# Designing an antibody Fv against holo-[acyl-carrier-protein] synthase

Target, holo-[acyl-carrier-protein] synthase: MPGPGKVSVGIDVVDLDRFEDLLKRHGERAKNRFFTPYERNYCEGWKGGEFACFAGKFAAKEAFLKALGTGLAYGIRWKDIEVRNDKRGTPYLELSGKASALLGGRKVAVSISHSKSTAVAVSMIFPSH

Starting Fv, each chain numbered sequentially: VH: QVQLVQSGAEVKKPGASVKVSCKASGYTPRFKEDSWVRQAPGQGIEWMGWIFGYVDDKNYAQKVQGRVTMTTDRSTSTAYMDLRSLRSDDTAVYYCARLIYNVSALSSGGPDIEVWGQGTTVTVSS VL: DVVMTQSPLSLPVTLGQPASISCRSSQSLLENDGNNSLNWFQQRPGQSPRRLIYKVSNRASGVPDRFSGSGSGTDFTLKISRVEAEDVGFYYCMQEGRSSHTFGGGTKVEIK

Here is the predicted structure of the unmutated complex.
């Protein structure tokens, strides 16, 4: 009889104006460091919402790292944590590199929401069967 | 609380190089931009360049382009300014300034923070 | 390069009286988002510079409300409503572009 698994949860909240200031100042290099080509293409297509989109994806990566318990350490790169969207716009994570290795076979979920001034994300990591 | 401490005064001959360091104490923010300015005796402030070390994004003032290299060491939160082929008109007090980007809505660090080093006197004389 | 021109170069003032410093840029500093990238710095005798004003009119943290900034495009003004003894020193405007920053030549504020 298996024992109960442990669900791990992380949350992060990003200030939209502060994140926009960072990206406007250091845009191409910062975007290339934080975001995959897929994520950039997706967010740069948002009419009038580009920076809010990027802030949401950044919050999702931070939330995942908090749920994983590592932070950005152990060789994990921001691009190892790709925030993708399905046809309905629902976010999900695709992991690679050290992030995938540390996650193992566990499943992960993410949710992103925005206010006028913030982006918030929650990530949950579920135990293996 | 962030404080910036710069390396000590330097006396150099023309043609030499100088490397000034600028180190934070207290904490190591992830997203920071380090700017370097200088001030010749009795003169105004001259911008030399900035570096955003997290992604090695940088720009140098045209007057020193080709003679200056700015670098950072993120593990020690230290910025460096290396000025080569020194001339007598490079005699100045060199300052670093750090702008910290705080993107977290939950940060206890508060709004954007700008901190200045105490200055480093570089004298270039034959 | 954007050239920043300050006037006056020297500003003797009487304690408690207002002071005004002008800064003119060779190019408009107005950005597409409606902001101007114009800053004011103070350097007291023997001290490092410190930012007083950013984006034309916003006071930096800890800056007294007697300091105010105004202007747009190419013409900008720093005002001190009532000069105090600790306000002695040099004042610089600075444009803050993505690729370069340019300081004005400075204005020396003295009491008397």
């Amino acid at each position: 009889m298996p024992g109960p698994g442990k669900v791990s949860v992380g949350i992060d909240v990003v200030d939209l104006d502060r994140f926009e200031d960072l990206l406007k100042r250091h845009g191409e290099r910062a975007k290339n460091r934080f975001f995959t080509p897929y994520e950039r293409n997706y967010c740069e297509g948002w009419k009038g919402g580009e920076f809010a989109c990027f802030a949401g994806k950044f919050a999702a990566k931070e939330a995942f790292l908090k749920a994983l318990g590592t932070g950005l350490a152990y060789g994990i790169r921001w691009k190892d944590i790709e925030v993708r969207n399905d046809k309905r716009g629902t976010p999900y994570l695709e992991l690679s590199g050290k992030a995938s290795a540390l996650l193992g076979g566990r499943k992960v979920a993410v949710s992103i929401s925005h206010s006028k001034s913030t982006a918030v994300a929650v990530s949950m990591i579920f135990p293996s069967h | 609380q962030v404080q910036l401490v710069q390396s000590g005064a330097e006396v150099k001959k023309p043609g030499a190089s100088v490397k000034v360091s600028c180190k934070a104490s207290g904490y190591t923010p992830r997203f920071k931009e380090d700017s370097w300015v200088r001030q010749a005796p009795g003169q105004g402030i001259e911008w030399m360049g900035w570096i955003f070390g997290y992604v090695d994004d940088k720009n140098y003032a045209q007057k020193v382009q080709g003679r200056v290299t700015m670098t950072t060491d993120r593990s020690t939160s230290t910025a460096y300014m290396d000025l080569r082929s020194l001339r007598s008109d490079d005699t100045a007090v060199y300052y670093c300034a750090r702008l910290i980007y705080n993107v977290s809505a939950l940060s206890s660090g508060g709004p954007d923070i700008e901190v200045w080093g105490q200055g480093t006197t570089v004298t270039v004389s034959s | 390069d954007v050239v920043m021109t300050q006037s006056p170069l020297s500003l003797p003032v009487t304690l408690g009286q207002p002071a005004s410093i002008s800064c003119r840029s060779s190019q408009s500093l107005l950005e597409n988002d409606g902001n101007n990238s114009l800053n004011w710095f103070q350097q007291r005798p023997g001290q490092s510079p410190r930012r007083l004003i950013y984006k034309v009119s916003n006071r930096a943290s800890g800056v007294p409300d007697r300091f105010s900034g105004s202007g747009s495009g190419t013409d900008f003004t720093l005002k001190i409503s009532r000069v105090e003894a600790e306000d002695v020193g040099f004042y610089y405007c600075m444009q803050e572009g993505r690729s370069s920053h340019t300081f004005g030549g400075g204005t020396k504020v003295e009491i008397k």

All structures and binding effects were computed from models, not measured.

## CDR-H3 and the neighbouring loops

The first variant combined heavy-chain A105P, G110L and P111L in CDR-H3. A105 had paired its backbone with target V13 and rested against target V13 and D15, while G110 and P111 grazed target R18. The variant ranked far lower than the starting design. It yielded no reliable pose. Proline lacks a backbone NH and may have disrupted the pairing, but its effect was not isolated.

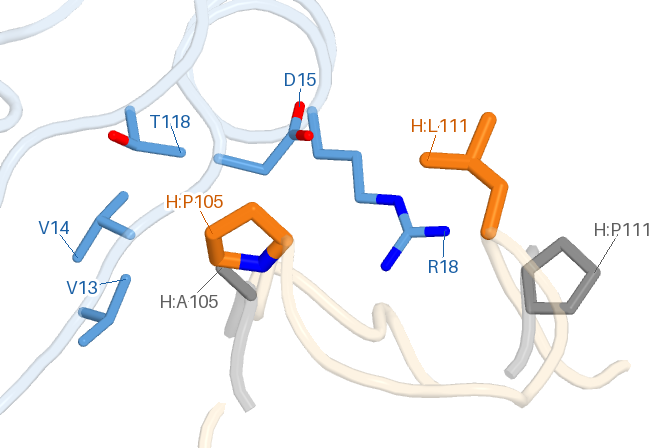
Heavy-chain A105P and P111L near target V13, D15 and R18, with old side chains gray, new ones orange and target residues blue. The close-ups each come from a single predicted structure, whose polar contacts are dashed; the text counts only contacts that most of the models share.

Light-chain S37Y enlarged a CDR-L1 residue that had no consistent target contact. The predicted effect was negative. The complex could not be modelled with confidence, so contacts offered no explanation.

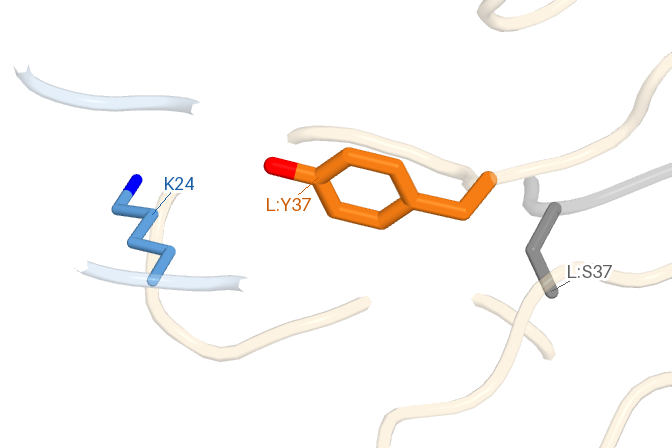
Light-chain S37Y beside target K24.

Next came heavy-chain Y54R, V103L and A105L. Y54, in CDR-H2, had lain against target R33 and F34 and hydrogen-bonded to target R33 and W78. V103 and A105 had paired with the backbone of target D15 and V13, respectively. This variant scored far below the start. Its placement was uncertain, though putting arginine beside target R33 could have exchanged aromatic packing for charge repulsion.

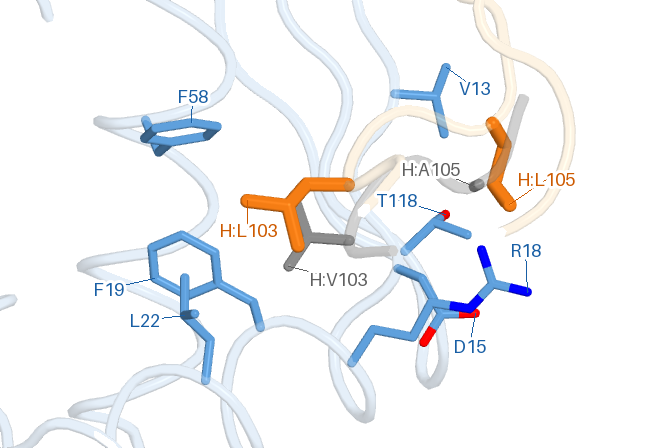
Heavy-chain V103L and A105L with target V13, D15, R18 and F19.

Heavy-chain A105L, at the position facing target V13 and D15, was then paired with light-chain N32S, at a CDR-L1 position without lasting contacts. The variant was predicted to bind better and became the running best. L105 kept alanine's contacts. Nearby, heavy-chain V103 gained packing with target R18, heavy-chain L106 reached target I11, and heavy-chain S104 traded a hydrogen bond with target R18 for one with D12. Heavy-chain Y101 lost its hydrogen bonds to target R25 and H26. The loop may have settled more closely along the target strand, although neither mutation was tested alone.

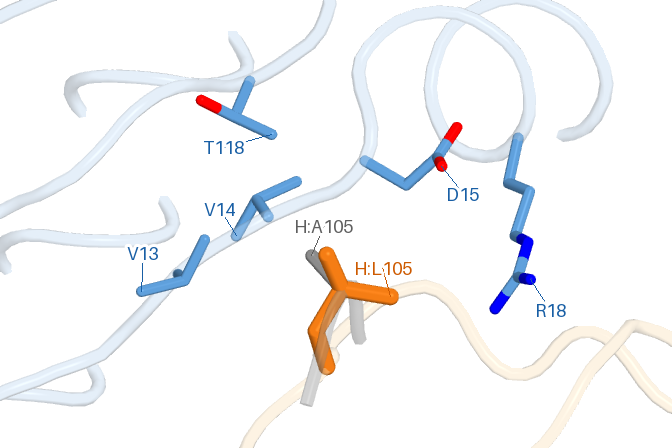
Heavy-chain A105L among target V13, V14, D15 and R18.

Heavy-chain R30H, L106N and D112E were added to that design. R30, in CDR-H1, had formed a salt bridge with target E62 and leaned on target W78. L106 had covered target I11, D12 and V13, and D112 had paired with target R18. The predicted effect was strongly negative. No dependable pose emerged, but mostly neutral histidine and polar asparagine were plausibly poor substitutes for a positive charge and a hydrophobic contact.

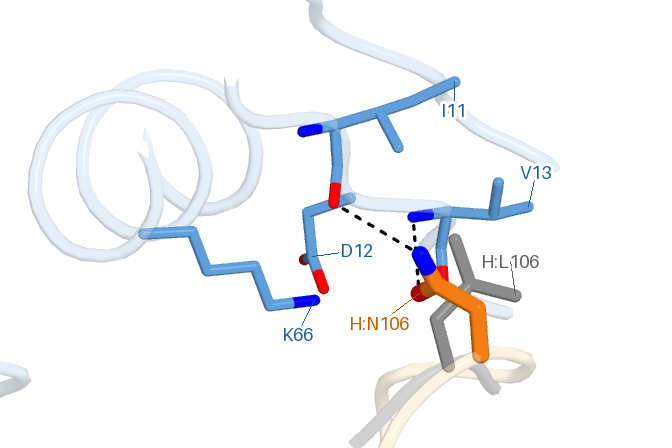
Heavy-chain L106N near target I11, D12, V13 and K66.

Heavy-chain S104N, L106Y and G110A all lay in CDR-H3. S104 had hydrogen-bonded to target D12, L106 had lain along the strand, and the G110 backbone had bonded to target R18. The variant scored below the running best. N104 kept its bond, but Y106 left the strand for target K66 and A110 made no lasting contact. Tyrosine may have been too bulky for leucine's place, and alanine may have restricted the loop.

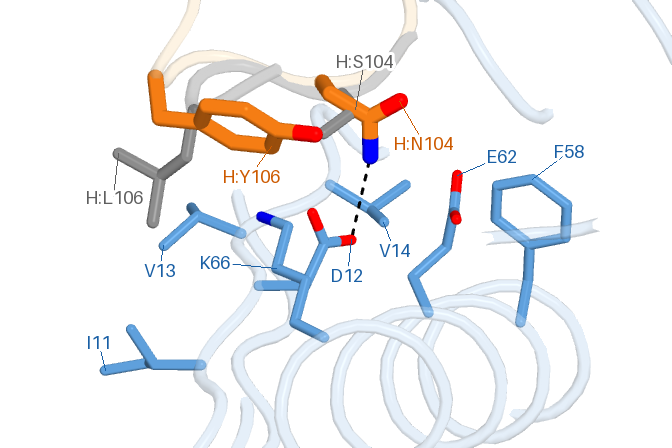
Heavy-chain L106Y and S104N with target I11, D12, V13 and K66.

## CDR-H2 and CDR-H1 against the target helices

Heavy-chain W50Q, D57Q and S107Q introduced glutamines. W50 had rested on target H26, D57 had hydrogen-bonded to that histidine and touched target R29, and S107 had brushed target D12 and K66. Together the mutations were predicted to destabilize the complex. Q50 lost contact, Q57 kept only target R29, and Q107 skimmed target K66. Heavy-chain E33 and F52 also lost contacts, while heavy-chain R30 and Y54 gained some. A looser fit around target H26 was a likely cost.

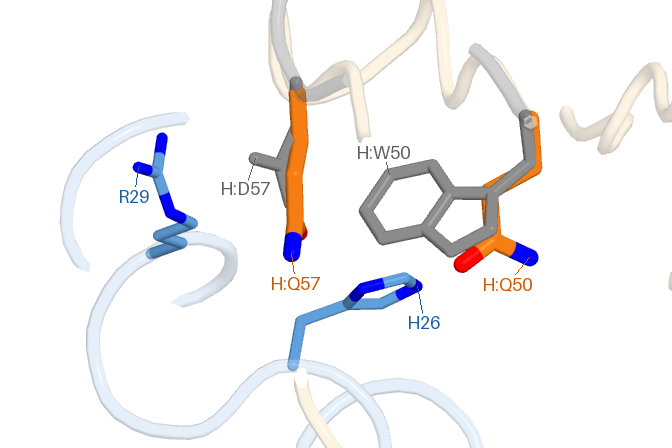
Heavy-chain D57Q and W50Q near target H26 and R29, with the old binder laid onto the new pose.

Heavy-chain V55Q changed a CDR-H2 residue that had nestled against target R29 and R33, with a backbone hydrogen bond to R29. This single mutation ranked far lower than the running best. No trustworthy pose was available, but the site seemed to suit compact, nonpolar valine better than a longer polar side chain.

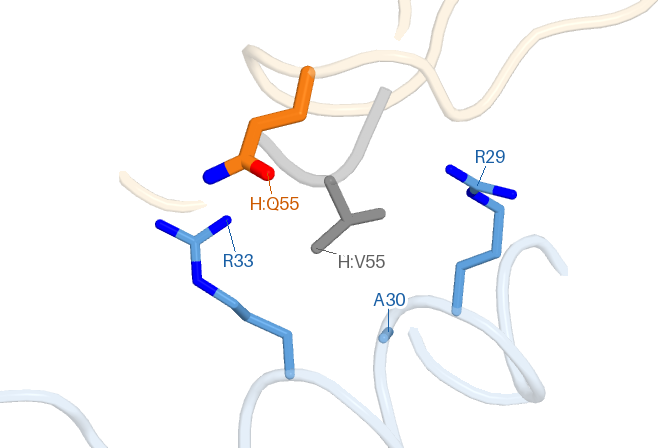
Heavy-chain V55Q near target R29, A30 and R33, with the variant laid onto the earlier design's pose.

Heavy-chain V55W replaced the same valine, alongside light-chain K55T and R98E. K55, in CDR-L2, had formed a salt bridge with target D21, and R98, in CDR-L3, had grazed target K24 and R25. The variant was predicted to bind far worse, and its contacts could not be assigned. Crowding by tryptophan and removal of the lysine's charge were both plausible causes.

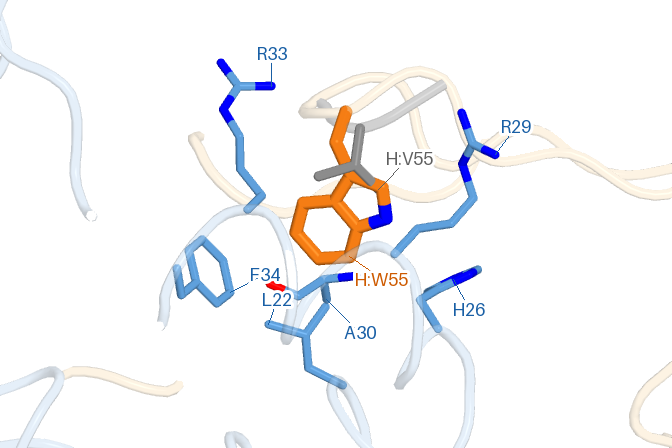
Heavy-chain V55W near target H26, R29, R33 and F34, with the variant laid onto the earlier design's pose.

Another variant carried heavy-chain R30M, F31I and L106N. R30 had paired with target E62, F31 had sat against target F34 and F58, and L106 had covered the strand. It scored far below the running best and gave no convincing pose. Losing charge, aromatic packing or hydrophobic cover could each have mattered. Both variants containing L106N also replaced R30, so those effects remained entangled.

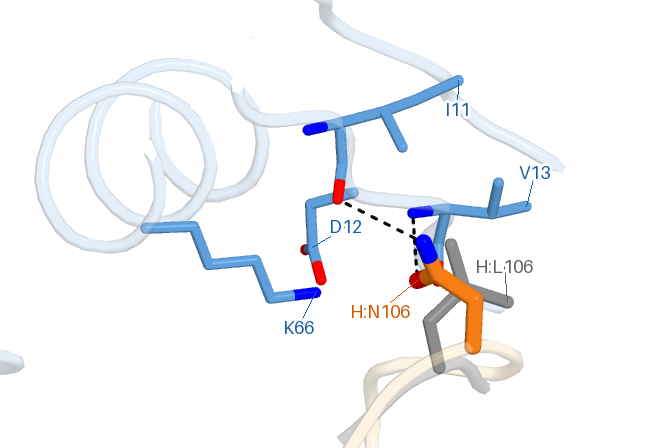
Heavy-chain L106N beside target I11, D12, V13 and K66.

## The light chain and the helix around target R25

Light-chain H101D altered a CDR-L3 residue that had only brushed target R25. The predicted effect was strongly positive, making this the running best. D101 formed a salt bridge with target R25, while light-chain E96 lost its own. The same arginine gained a hydrogen bond with the light-chain G97 backbone and packing with heavy-chain W50, and heavy-chain Y101 reached target D21. The carboxylate probably held the arginine where both chains could engage it.

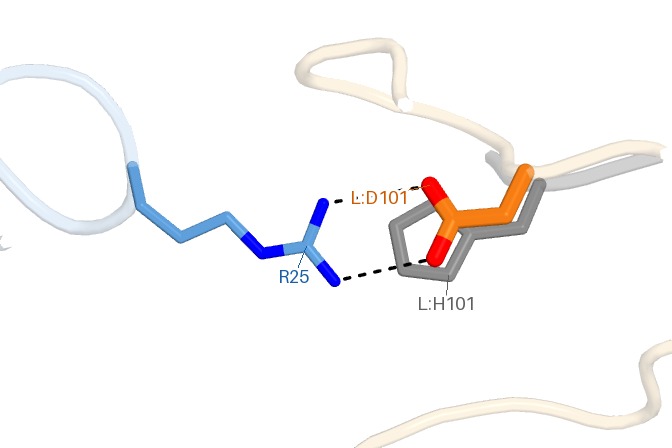
Light-chain H101D beside target R25.

Light-chain R98W then put an aromatic ring where arginine had made glancing contact with target K24 and R25. The variant ranked lower. W98 made equally little contact, and the bond between light-chain G97 and target R25 disappeared, suggesting that the ring disturbed the loop without adding useful packing.

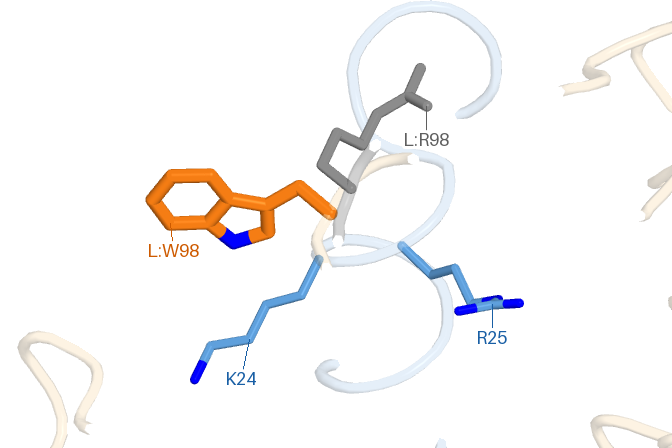
Light-chain R98W near target K24 and R25.

Light-chain N35K, S37Y and S99R changed residues with little involvement: N35 had skimmed target K24, and neither serine had a persistent contact. The combination was predicted to stabilize the complex and was carried forward. K35 formed salt bridges with target D17 and E20, Y37 lay against target K24, and R99 hydrogen-bonded to the backbone of target R25. Heavy-chain D57 lost a salt bridge with target R29. Better charge matching along the helix probably contributed. S37Y had been unfavorable alone in the starting design, so it either depended on its new surroundings or was outweighed by its partners.

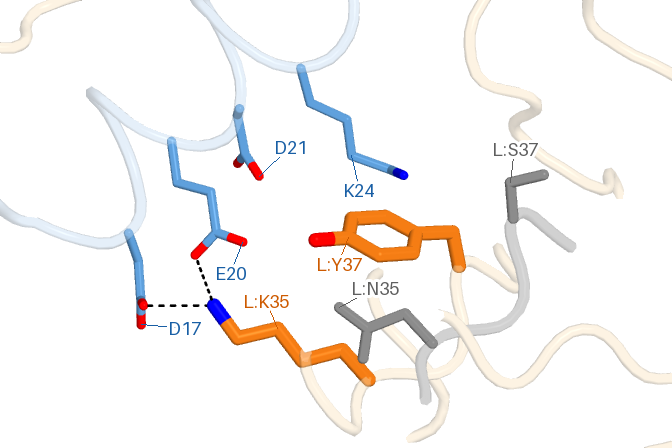
Light-chain N35K and S37Y with target D17, E20, D21 and K24.

Heavy-chain F31L and Y101V were combined with light-chain D33K. F31 had contacted target L22, F34 and F58, Y101 had covered target D21, L22 and H26, and D33 had sat against the like-charged target E20. The variant was predicted to bind worse than the running best. K33 made a salt bridge with target E20, but L31 kept only target F34, V101 lost steady contact, and heavy-chain R30 lost its bridge to target E62. The loss of aromatic packing probably outweighed the improved charge pairing on the light chain.

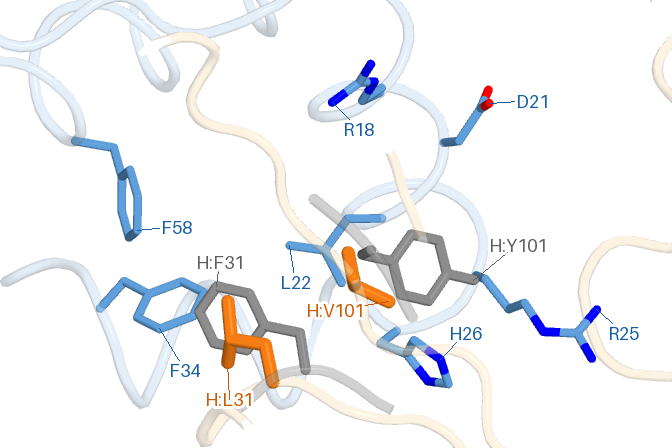
Heavy-chain Y101V and F31L among target D21, L22, H26, F34 and F58.

## The whole interface

The overall best design carried heavy-chain A105L and light-chain N32S, N35K, S37Y, S99R and H101D. It ranked far higher than the start, with a confidently predicted interface.

Final Fv: VH: QVQLVQSGAEVKKPGASVKVSCKASGYTPRFKEDSWVRQAPGQGIEWMGWIFGYVDDKNYAQKVQGRVTMTTDRSTSTAYMDLRSLRSDDTAVYYCARLIYNVSLLSSGGPDIEVWGQGTTVTVSS VL: DVVMTQSPLSLPVTLGQPASISCRSSQSLLESDGKNYLNWFQQRPGQSPRRLIYKVSNRASGVPDRFSGSGSGTDFTLKISRVEAEDVGFYYCMQEGRRSDTFGGGTKVEIK

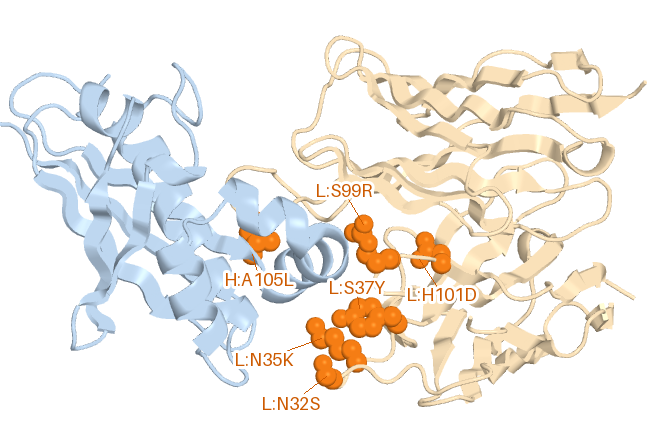
The final complex, with the target pale blue, the binder pale orange and side chains that differ from the start as orange spheres.

The predictions favored a CDR-H3 that paired its backbone with target V13 and D15, with leucines at heavy-chain 105 and 106 covering the strand. Against the helices, they favored keeping aromatic heavy-chain F31, W50, Y54 and Y101 around target L22, H26, F34 and F58, compact heavy-chain V55 beside target R29 and R33, and positive heavy-chain R30 opposite target E62. On the light chain, they favored complementary charges: D101 for target R25, K35 for target D17 and E20, and K55 for target D21.

Most of these preferences came from grouped mutations, and the clearest evidence was for heavy-chain V55 and light-chain D101. The predictions argued against enlarging that valine or putting tryptophan at light-chain 98 and, less directly, against proline in the paired stretch of CDR-H3 or giving up the heavy chain's aromatic contacts.